# Mutating a minibinder against a phage integrase SAM-like domain

The target was the phage integrase SAM-like domain-containing protein of *Clostridium tyrobutyricum*.

Target sequence: MRRERIELAKIKQDKTFQKGFEEFILYCRAKNLRETTIKHYKTIMRHVVYKFFKPSTKIRIITPKTIEQFILFLKTNTKENQTSINTAVITLRAILYYFMKLDYMENFKIHSLKVDKKVIETYTDAELQLLLKKPNIKNCTFLE

Starting binder: DDEEEREELREEFEELMEQMEEWDEKEDKGEIEEYEELNDEYIEIRIDFNEFFKKLREFIKENQ

The predicted pose of the binder on its target:
């Protein structure tokens, strides 16, 4: 057992992901983020991030490899598309960077996924095609 | 009327796509200190996209 782990246990040990996230939400309110934005953070945390991280997870054990494992988990164990996975990564990044600023965990960069923009709103292509067709086609019918 | 609303929705979609493009460029160039605002901005753009798609679906339903 490494000595640095014992020292962290006495100072910052046992800060759980759930407690850190509660602090993050208070910080978001203090900097006047919109309630819809805060709700979106909570929703993504609840429905995506906590599928991999237990709320009781100790913040101090999170490393760059943990992030790689998170991304792989979402790709292999969920039906999330690439845009949803990327949104979860960026959400996690916001929260973990807050933890890093408070020295709850190791500092490291987290990179977003490169996602094809054509996939961003994937299931609305038919809807978008209706919207983006030329105006004045007389919305009656073009099969006539 | 319907054609005006269609054009307004098209313009809103194009604006949102431009915001996401600008965000991607900022992320590619960003330093860690800038990411607090950048991360929040991404979430806000995604929220605006969700609201846009709600409006689009209502427009399509009303014009069936």
């Amino acid at each position: 057992m490494r000595r640095e782990r014992i020292e962290l246990a006495k100072i910052k040990q046992d800060k759980t992901f759930q407690k850190g996230f509660e602090e993050f939400i208070l910080y978001c309110r203090a900097k006047n983020l919109r309630e819809t934005t805060i709700k979106h953070y909570k929703t993504i945390m609840r429905h995506v991030v906590y599928k991999f991280f237990k709320p009781s997870t100790k913040i101090r054990i999170i490393t760059p490899k943990t992030i790689e494992q998170f991304i792989l988990f979402l790709k292999t164990n969920t039906k999330e598309n690439q845009t949803s996975i990327n949104t979860a990564v960026i959400t996690l990044r916001a929260i973990l960077y807050y933890f890093m600023k408070l020295d709850y965990m190791e500092n490291f960069k987290i990179h977003s996924l490169k996602v094809d923009k054509k996939v961003i709103e994937t299931y609305t292509d038919a809807e978008l095609q209706l919207l983006l067709k030329k105006p004045n086609i007389k919305n009656c019918t073009f099969l006539e | 009327d319907d054609e005006e609303e269609r054009e307004e929705l098209r313009e809103e979609f194009e604006e949102l796509m431009e915001q996401m493009e600008e965000w991607d460029e900022k992320e590619d160039k960003g330093e860690i200190e800038e990411y607090e605002e950048l991360n929040d901005e991404y979430i806000e753009i995604r929220i605006d996209f969700n609201e846009f798609f709600k409006k689009l679906r209502e427009f399509i339903k009303e014009n069936q």

All structures and changes in binding described here were computed, and none was measured.

## R10I, M17Q, N39D and D40H

With R10I, M17Q, N39D and D40H, predicted binding was stronger than for the starting binder. On the binder's second helix, Asp39 turned a hydrogen bond with target Arg93 into a salt bridge and bonded to the backbone of target Ala94. Binder His40 kept the hydrogen bond to target Tyr41 and added packing against that ring and Phe24, while binder Glu37 took over the salt bridge to target Lys31.

On the binder's first helix, Ile10 still touched target Leu132 but lacked arginine's hydrogen bonds to the target backbone, and Gln17 made no lasting contact. No mutation could be credited alone. All four were kept, and this design became the reference, the best so far.

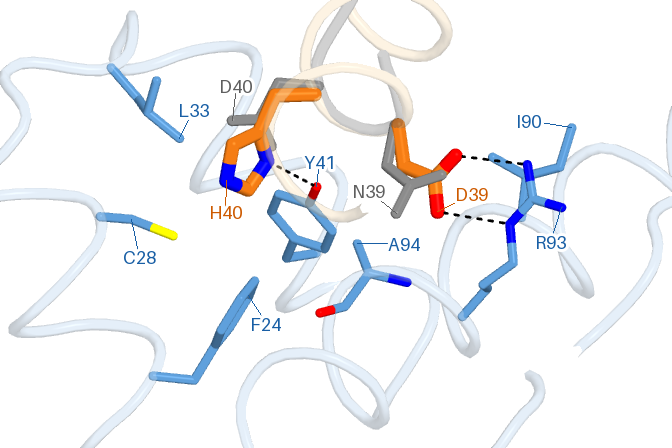
N39D and D40H beside target Phe24, Tyr41, Arg93 and Ala94, with old side chains gray, new ones orange and target residues blue. Only one of the repeated predictions is pictured each time, with dashes for its possible hydrogen bonds; the description keeps to bonds found in a majority of the models.

## Y42E and R57F

Y42E with R57F was predicted to weaken binding greatly. Binder Tyr42 had lain against target Thr87 and Ile90, hydrogen-bonding to the threonine. Glutamate let go of Thr87 and paired with target Arg93, while binder Glu27 lost its links to target Arg93 and Ser112, suggesting competition between the carboxylates. Binder position 57 had no stable contact before or after.

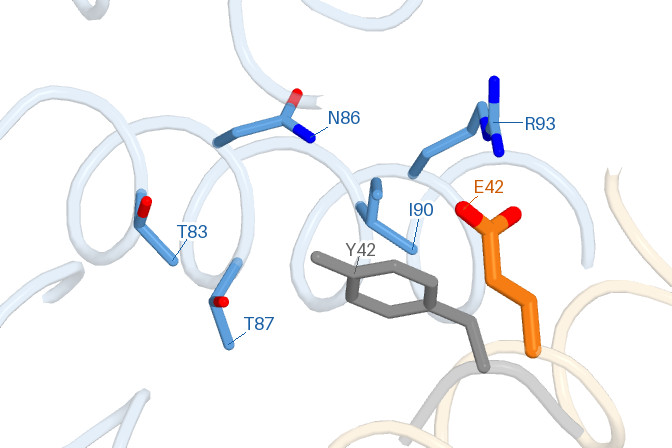
Y42E near target Thr87, Ile90 and Arg93.

## E27Q and D39F

The pair E27Q and D39F was computed to be highly unfavorable. Both mutations removed binder carboxylates that had paired with target Arg93, which plausibly explained the loss. The binder could not be placed reliably, so its new contacts were unknown.

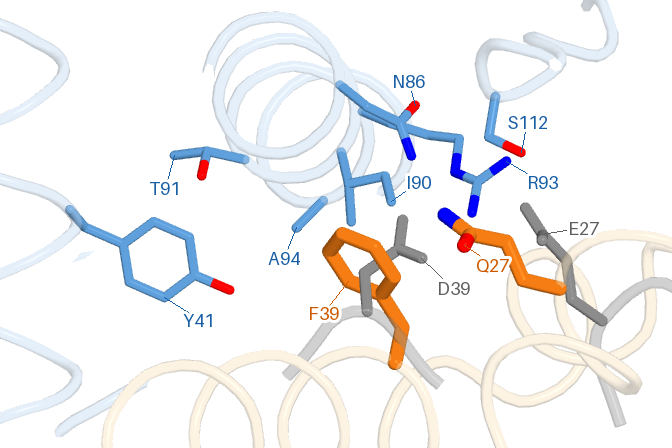
D39F and E27Q, laid onto the reference pose, near target Ile90, Arg93 and Ser112.

## E14Y and I32Q

The modelled interaction got stronger with E14Y and I32Q. On the binder's first helix, Tyr14 reached target Phe142, where glutamate had found no regular partner. In the binder's loop, Gln32 gave up isoleucine's contact with target Lys109. Aromatic packing may have helped, as may a new contact between binder Glu36 and target Ala94. Both mutations entered the reference.

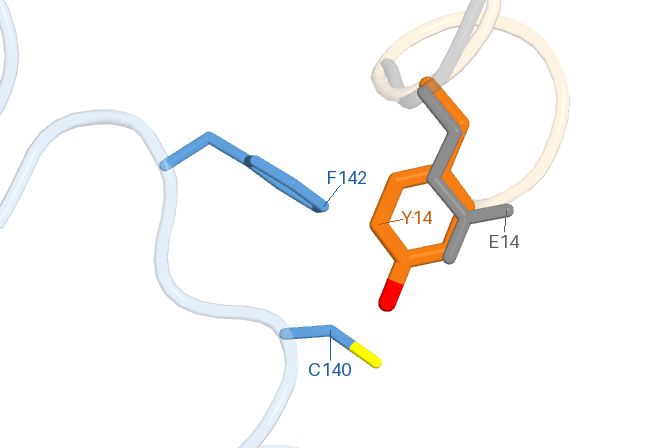
E14Y beside target Cys140 and Phe142.

## Q17S, E37K, D48F and F53L

Together, Q17S, E37K, D48F and F53L were predicted to destabilize the complex severely. The salt bridges from binder Glu37 to target Lys31 and from binder Asp48 to target Arg34 disappeared, and the binder shifted. Its Leu53 lost phenylalanine's packing on target Tyr123, while its position 17 stayed unengaged. Stripping acidic partners from basic target residues probably contributed.

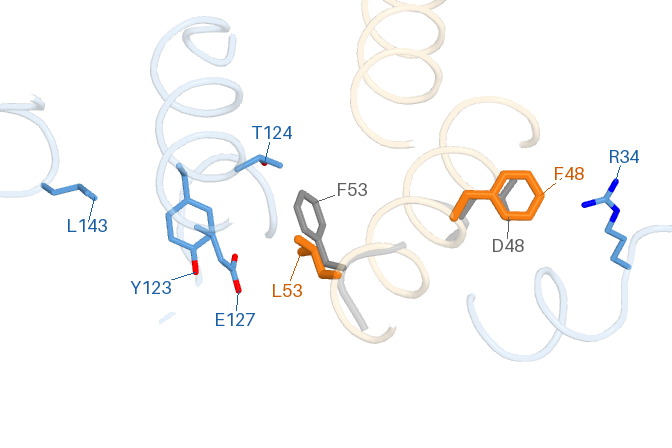
F53L and D48F with target Arg34, Tyr123, Thr124 and Glu127.

## F13L, E36A, E37R and L56N

Predicted binding was much weaker after F13L, E36A, E37R and L56N, and no trustworthy pose emerged. In the reference, binder Glu36 and Glu37 had paired with target Lys101 and Lys31, while binder Phe13 and Leu56 had covered target Leu128 and Leu131. Lost charge pairing, poorer hydrophobic packing or both could have been responsible.

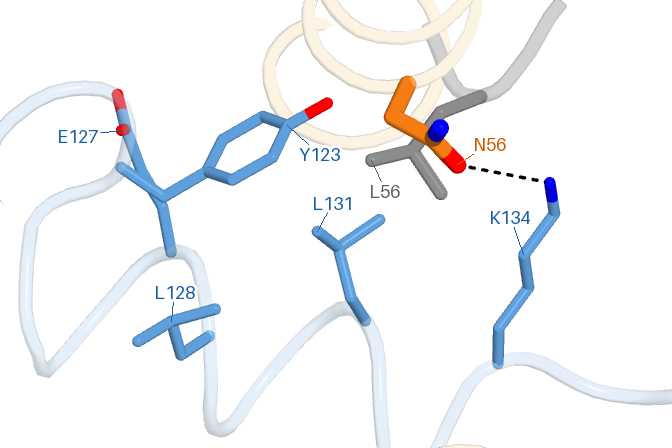
L56N near target Glu127, Leu128 and Leu131.

## F13S, D39Q, R46L and D48W

Combining F13S, D39Q, R46L and D48W made the modelled interaction far weaker. The binder's placement was uncertain, leaving only the old contacts to interpret. The replaced side chains had supplied packing on target Leu128, a hydrogen bond to target Thr87, and salt bridges to target Arg93 and Arg34.

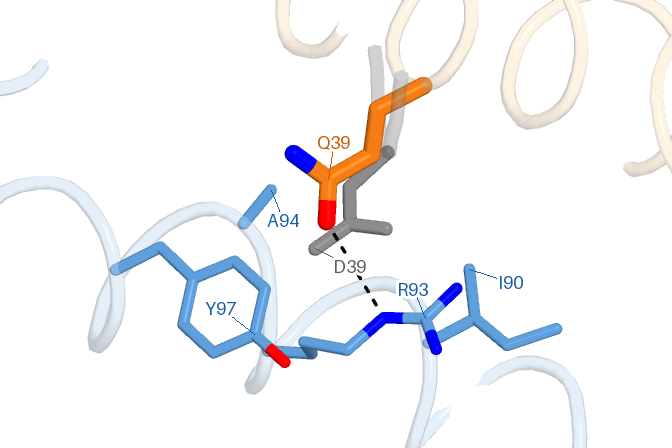
D39Q among target Ile90, Arg93, Ala94 and Tyr97.

## F13W and E21L

F13W and E21L left predicted binding about the same. Binder Trp13 rested on target Leu128 as phenylalanine had, and binder position 21 stayed out of contact. The larger ring seemed tolerated without benefit, and neither mutation was kept.

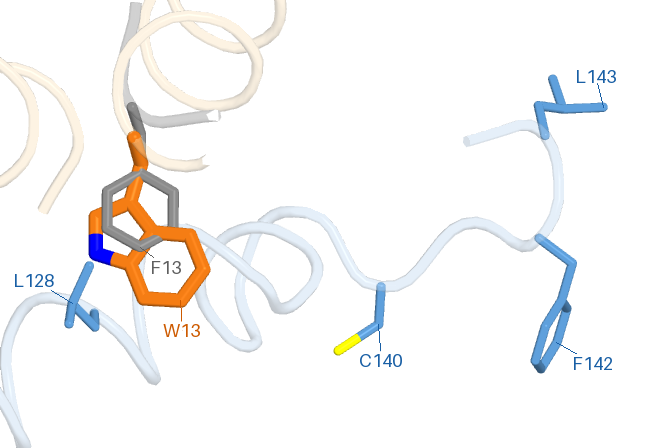
F13W near target Leu128, Phe142 and Leu143.

## L9M, Y35W, D39Q and L56F

The design carrying L9M, Y35W, D39Q and L56F was computed to be strongly unfavorable. The binder moved, and its Met9 and Phe56 largely lost the leucines' hold on target Leu131. Binder Trp35 no longer engaged target Tyr97, and binder Gln39 offered target Arg93 a hydrogen bond in place of a salt bridge. Hydrophobicity alone did not preserve the packing, so shape probably mattered too.

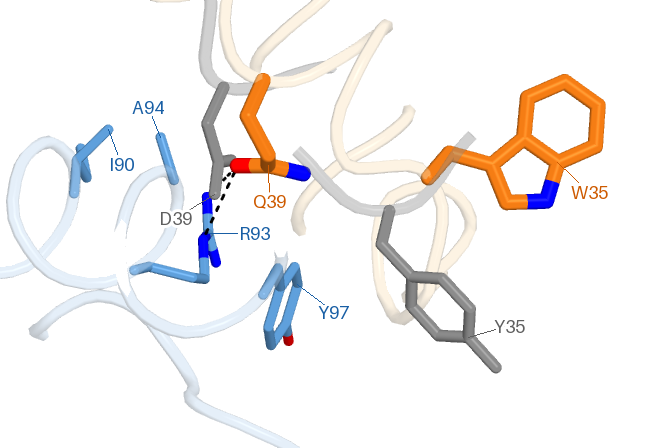
D39Q and Y35W beside target Arg93, Ala94 and Tyr97.

## Y35M and F53W

Y35M and F53W were predicted to stabilize the complex. At the start of the binder's second helix, Met35 retained the contact with target Tyr97. Farther along, binder Trp53 lay on target Thr124, whereas phenylalanine had touched Tyr123. These modest differences did not clearly explain the gain. Both mutations were carried into the reference.

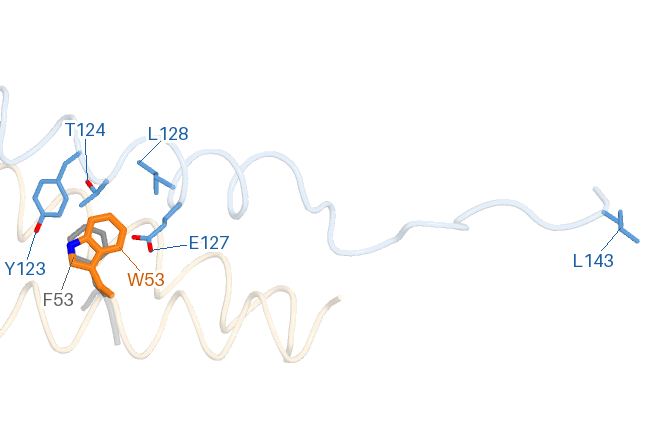
F53W near target Tyr123, Thr124 and Glu127.

## F13Y and W53F

With F13Y and the reversion W53F, the modelled interaction was essentially unchanged. Binder Tyr13 still met target Leu128, and binder Phe53 still met target Thr124. Both sites appeared to accept a different aromatic ring, and the reference was retained.

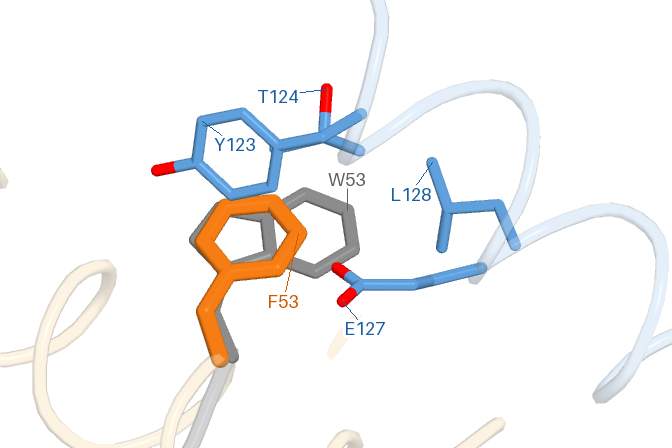
W53F beside target Tyr123, Thr124 and Leu128.

## H40D and R46M

Predicted binding was far weaker with H40D and R46M. Binder Asp40 kept the hydrogen bond to target Tyr41 but lost histidine's packing against that ring and Phe24. It also displaced binder Glu37 as the partner of target Lys31. Since binder position 46 only grazed the target in either form, losing histidine was the likelier cause, though it was not tested alone.

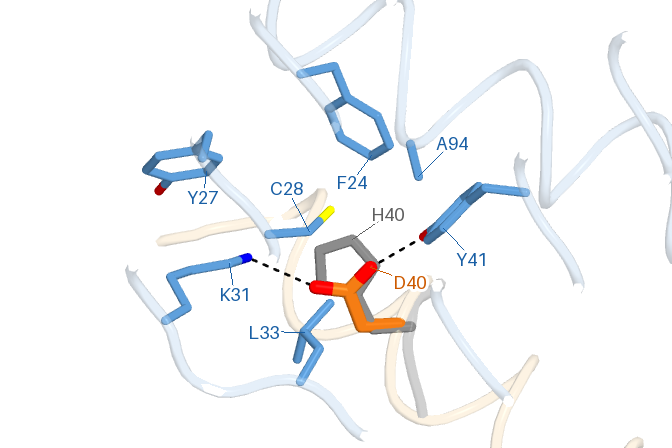
H40D among target Phe24, Lys31, Leu33 and Tyr41.

## E34A and E44L

E34A plus E44L was predicted to destabilize the complex substantially. Ala34, in the binder's loop, lost the salt bridge to target Lys101. Binder Leu44 still touched target Arg34 but no longer Thr37. The pose changed, and binder Asp48 lost its salt bridge with Arg34, so the cost may have extended beyond the mutated sites.

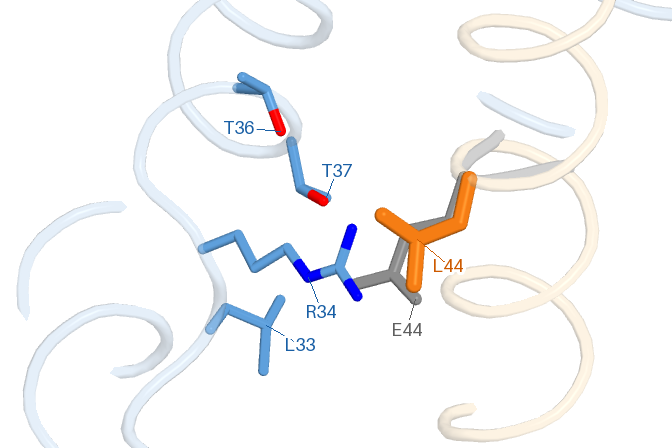
E44L near target Arg34, Thr36 and Thr37.

## M35Y and E36D

The modelled interaction got weaker with M35Y and E36D. Binder Asp36 preserved the hydrogen bond to target Tyr27 and the salt bridge to Lys101, but lost packing on target Tyr27 and Ala94. Binder Tyr35 touched target Tyr97 and Lys109. Glutamate's extra methylene may have mattered, although undoing Y35M could also have contributed.

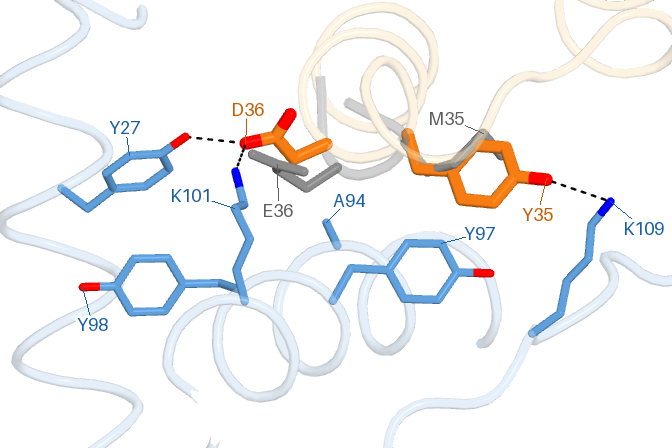
E36D and M35Y with target Tyr27, Ala94, Tyr97 and Lys101.

## F13L, D28S, E31N and L56A

F13L, D28S, E31N and L56A were jointly computed to be unfavorable. Binder Leu13 only skimmed target Leu128, and binder Ala56 fell short of target Glu127 and Leu131. Binder positions 28 and 31 had no persistent contacts in either design, which pointed to the smaller hydrophobic side chains as the probable cause.

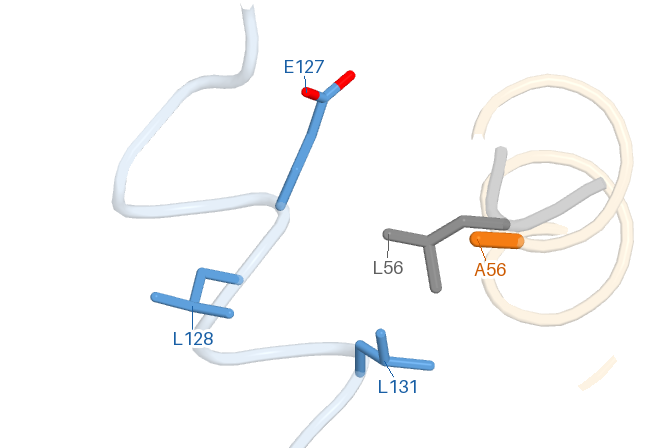
L56A beside target Glu127, Leu128 and Leu131.

## F13Y and I47T

Pairing F13Y with I47T was predicted to weaken binding. Binder Tyr13 stayed on target Leu128 and added a hydrogen bond to the backbone of Tyr123, but binder Thr47 lost most of isoleucine's packing on target Thr36 and Thr37. F13Y had been tolerated alongside W53F, making I47T the more likely source of the loss.

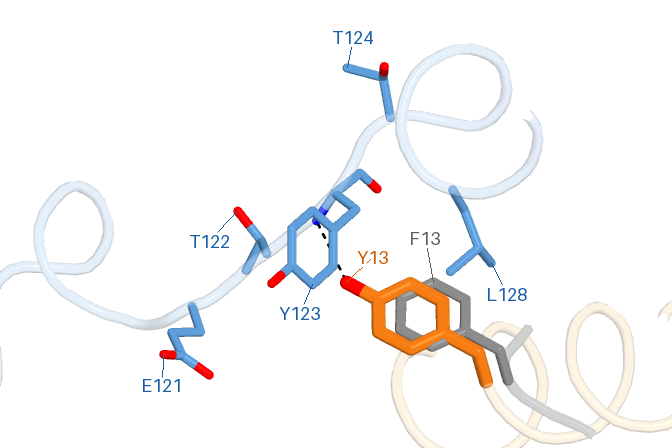
F13Y near target Tyr123, Thr124 and Leu128.

## D24K and M35I

After D24K and M35I, predicted binding was weaker. Binder Lys24 lost aspartate's contact with target Lys117, perhaps through charge repulsion. Binder Ile35 touched target Arg93 as well as Tyr97, but binder Asp39 lost its packing on Arg93 and its hydrogen bond to target Ala94. The branched side chain may have disturbed this neighborhood.

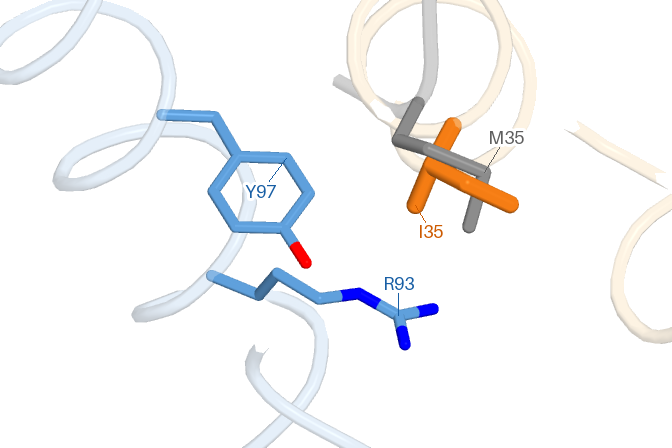
M35I beside target Arg93 and Tyr97.

## The final design

The best design was the reference established by Y35M and F53W, which also carried R10I, E14Y, M17Q, I32Q, N39D and D40H. Its predicted binding was far stronger than the starting binder's, with moderate confidence in the modelled interface. The contact between binder Tyr14 and target Phe142 was not evident in this final model.

Final binder: DDEEEREELIEEFYELQEQMEEWDEKEDKGEQEEMEELDHEYIEIRIDFNEFWKKLREFIKENQ

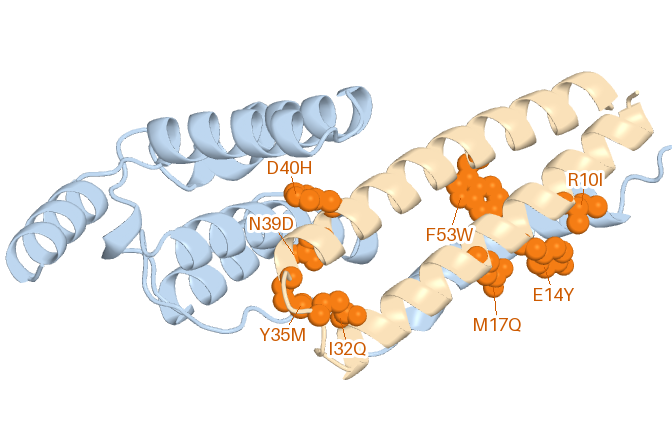
The final complex, with the target pale blue, the binder pale orange and side chains that differ from the start as orange spheres.

## What this target wants from a binder

Because mutations always came in groups, preferences at single positions remained inferences. The predictions favored acidic binder residues facing the target's basic ones: Glu27 and Asp39 at target Arg93, Glu34 and Glu36 at target Lys101, Glu37 at target Lys31, and Glu44 and Asp48 near target Arg34.

They also favored well-fitted packing, with binder His40 against target Phe24 and Tyr41, binder Tyr42 on target Thr87 and Ile90, binder Ile47 on target Thr36 and Thr37, and binder Met35 on target Tyr97. The target helix spanning Thr124 to Leu131 was best matched by aromatic rings at binder positions 13 and 53 and leucines at 9 and 56.

The predictions disfavored designs that removed or reversed those negative charges, shortened binder Glu36, or shrank the side chains at binder positions 13, 47 and 56. Negative charge did not suit every site, however: designs with a carboxylate in place of the ring at binder position 40 or 42 were predicted to bind much more weakly.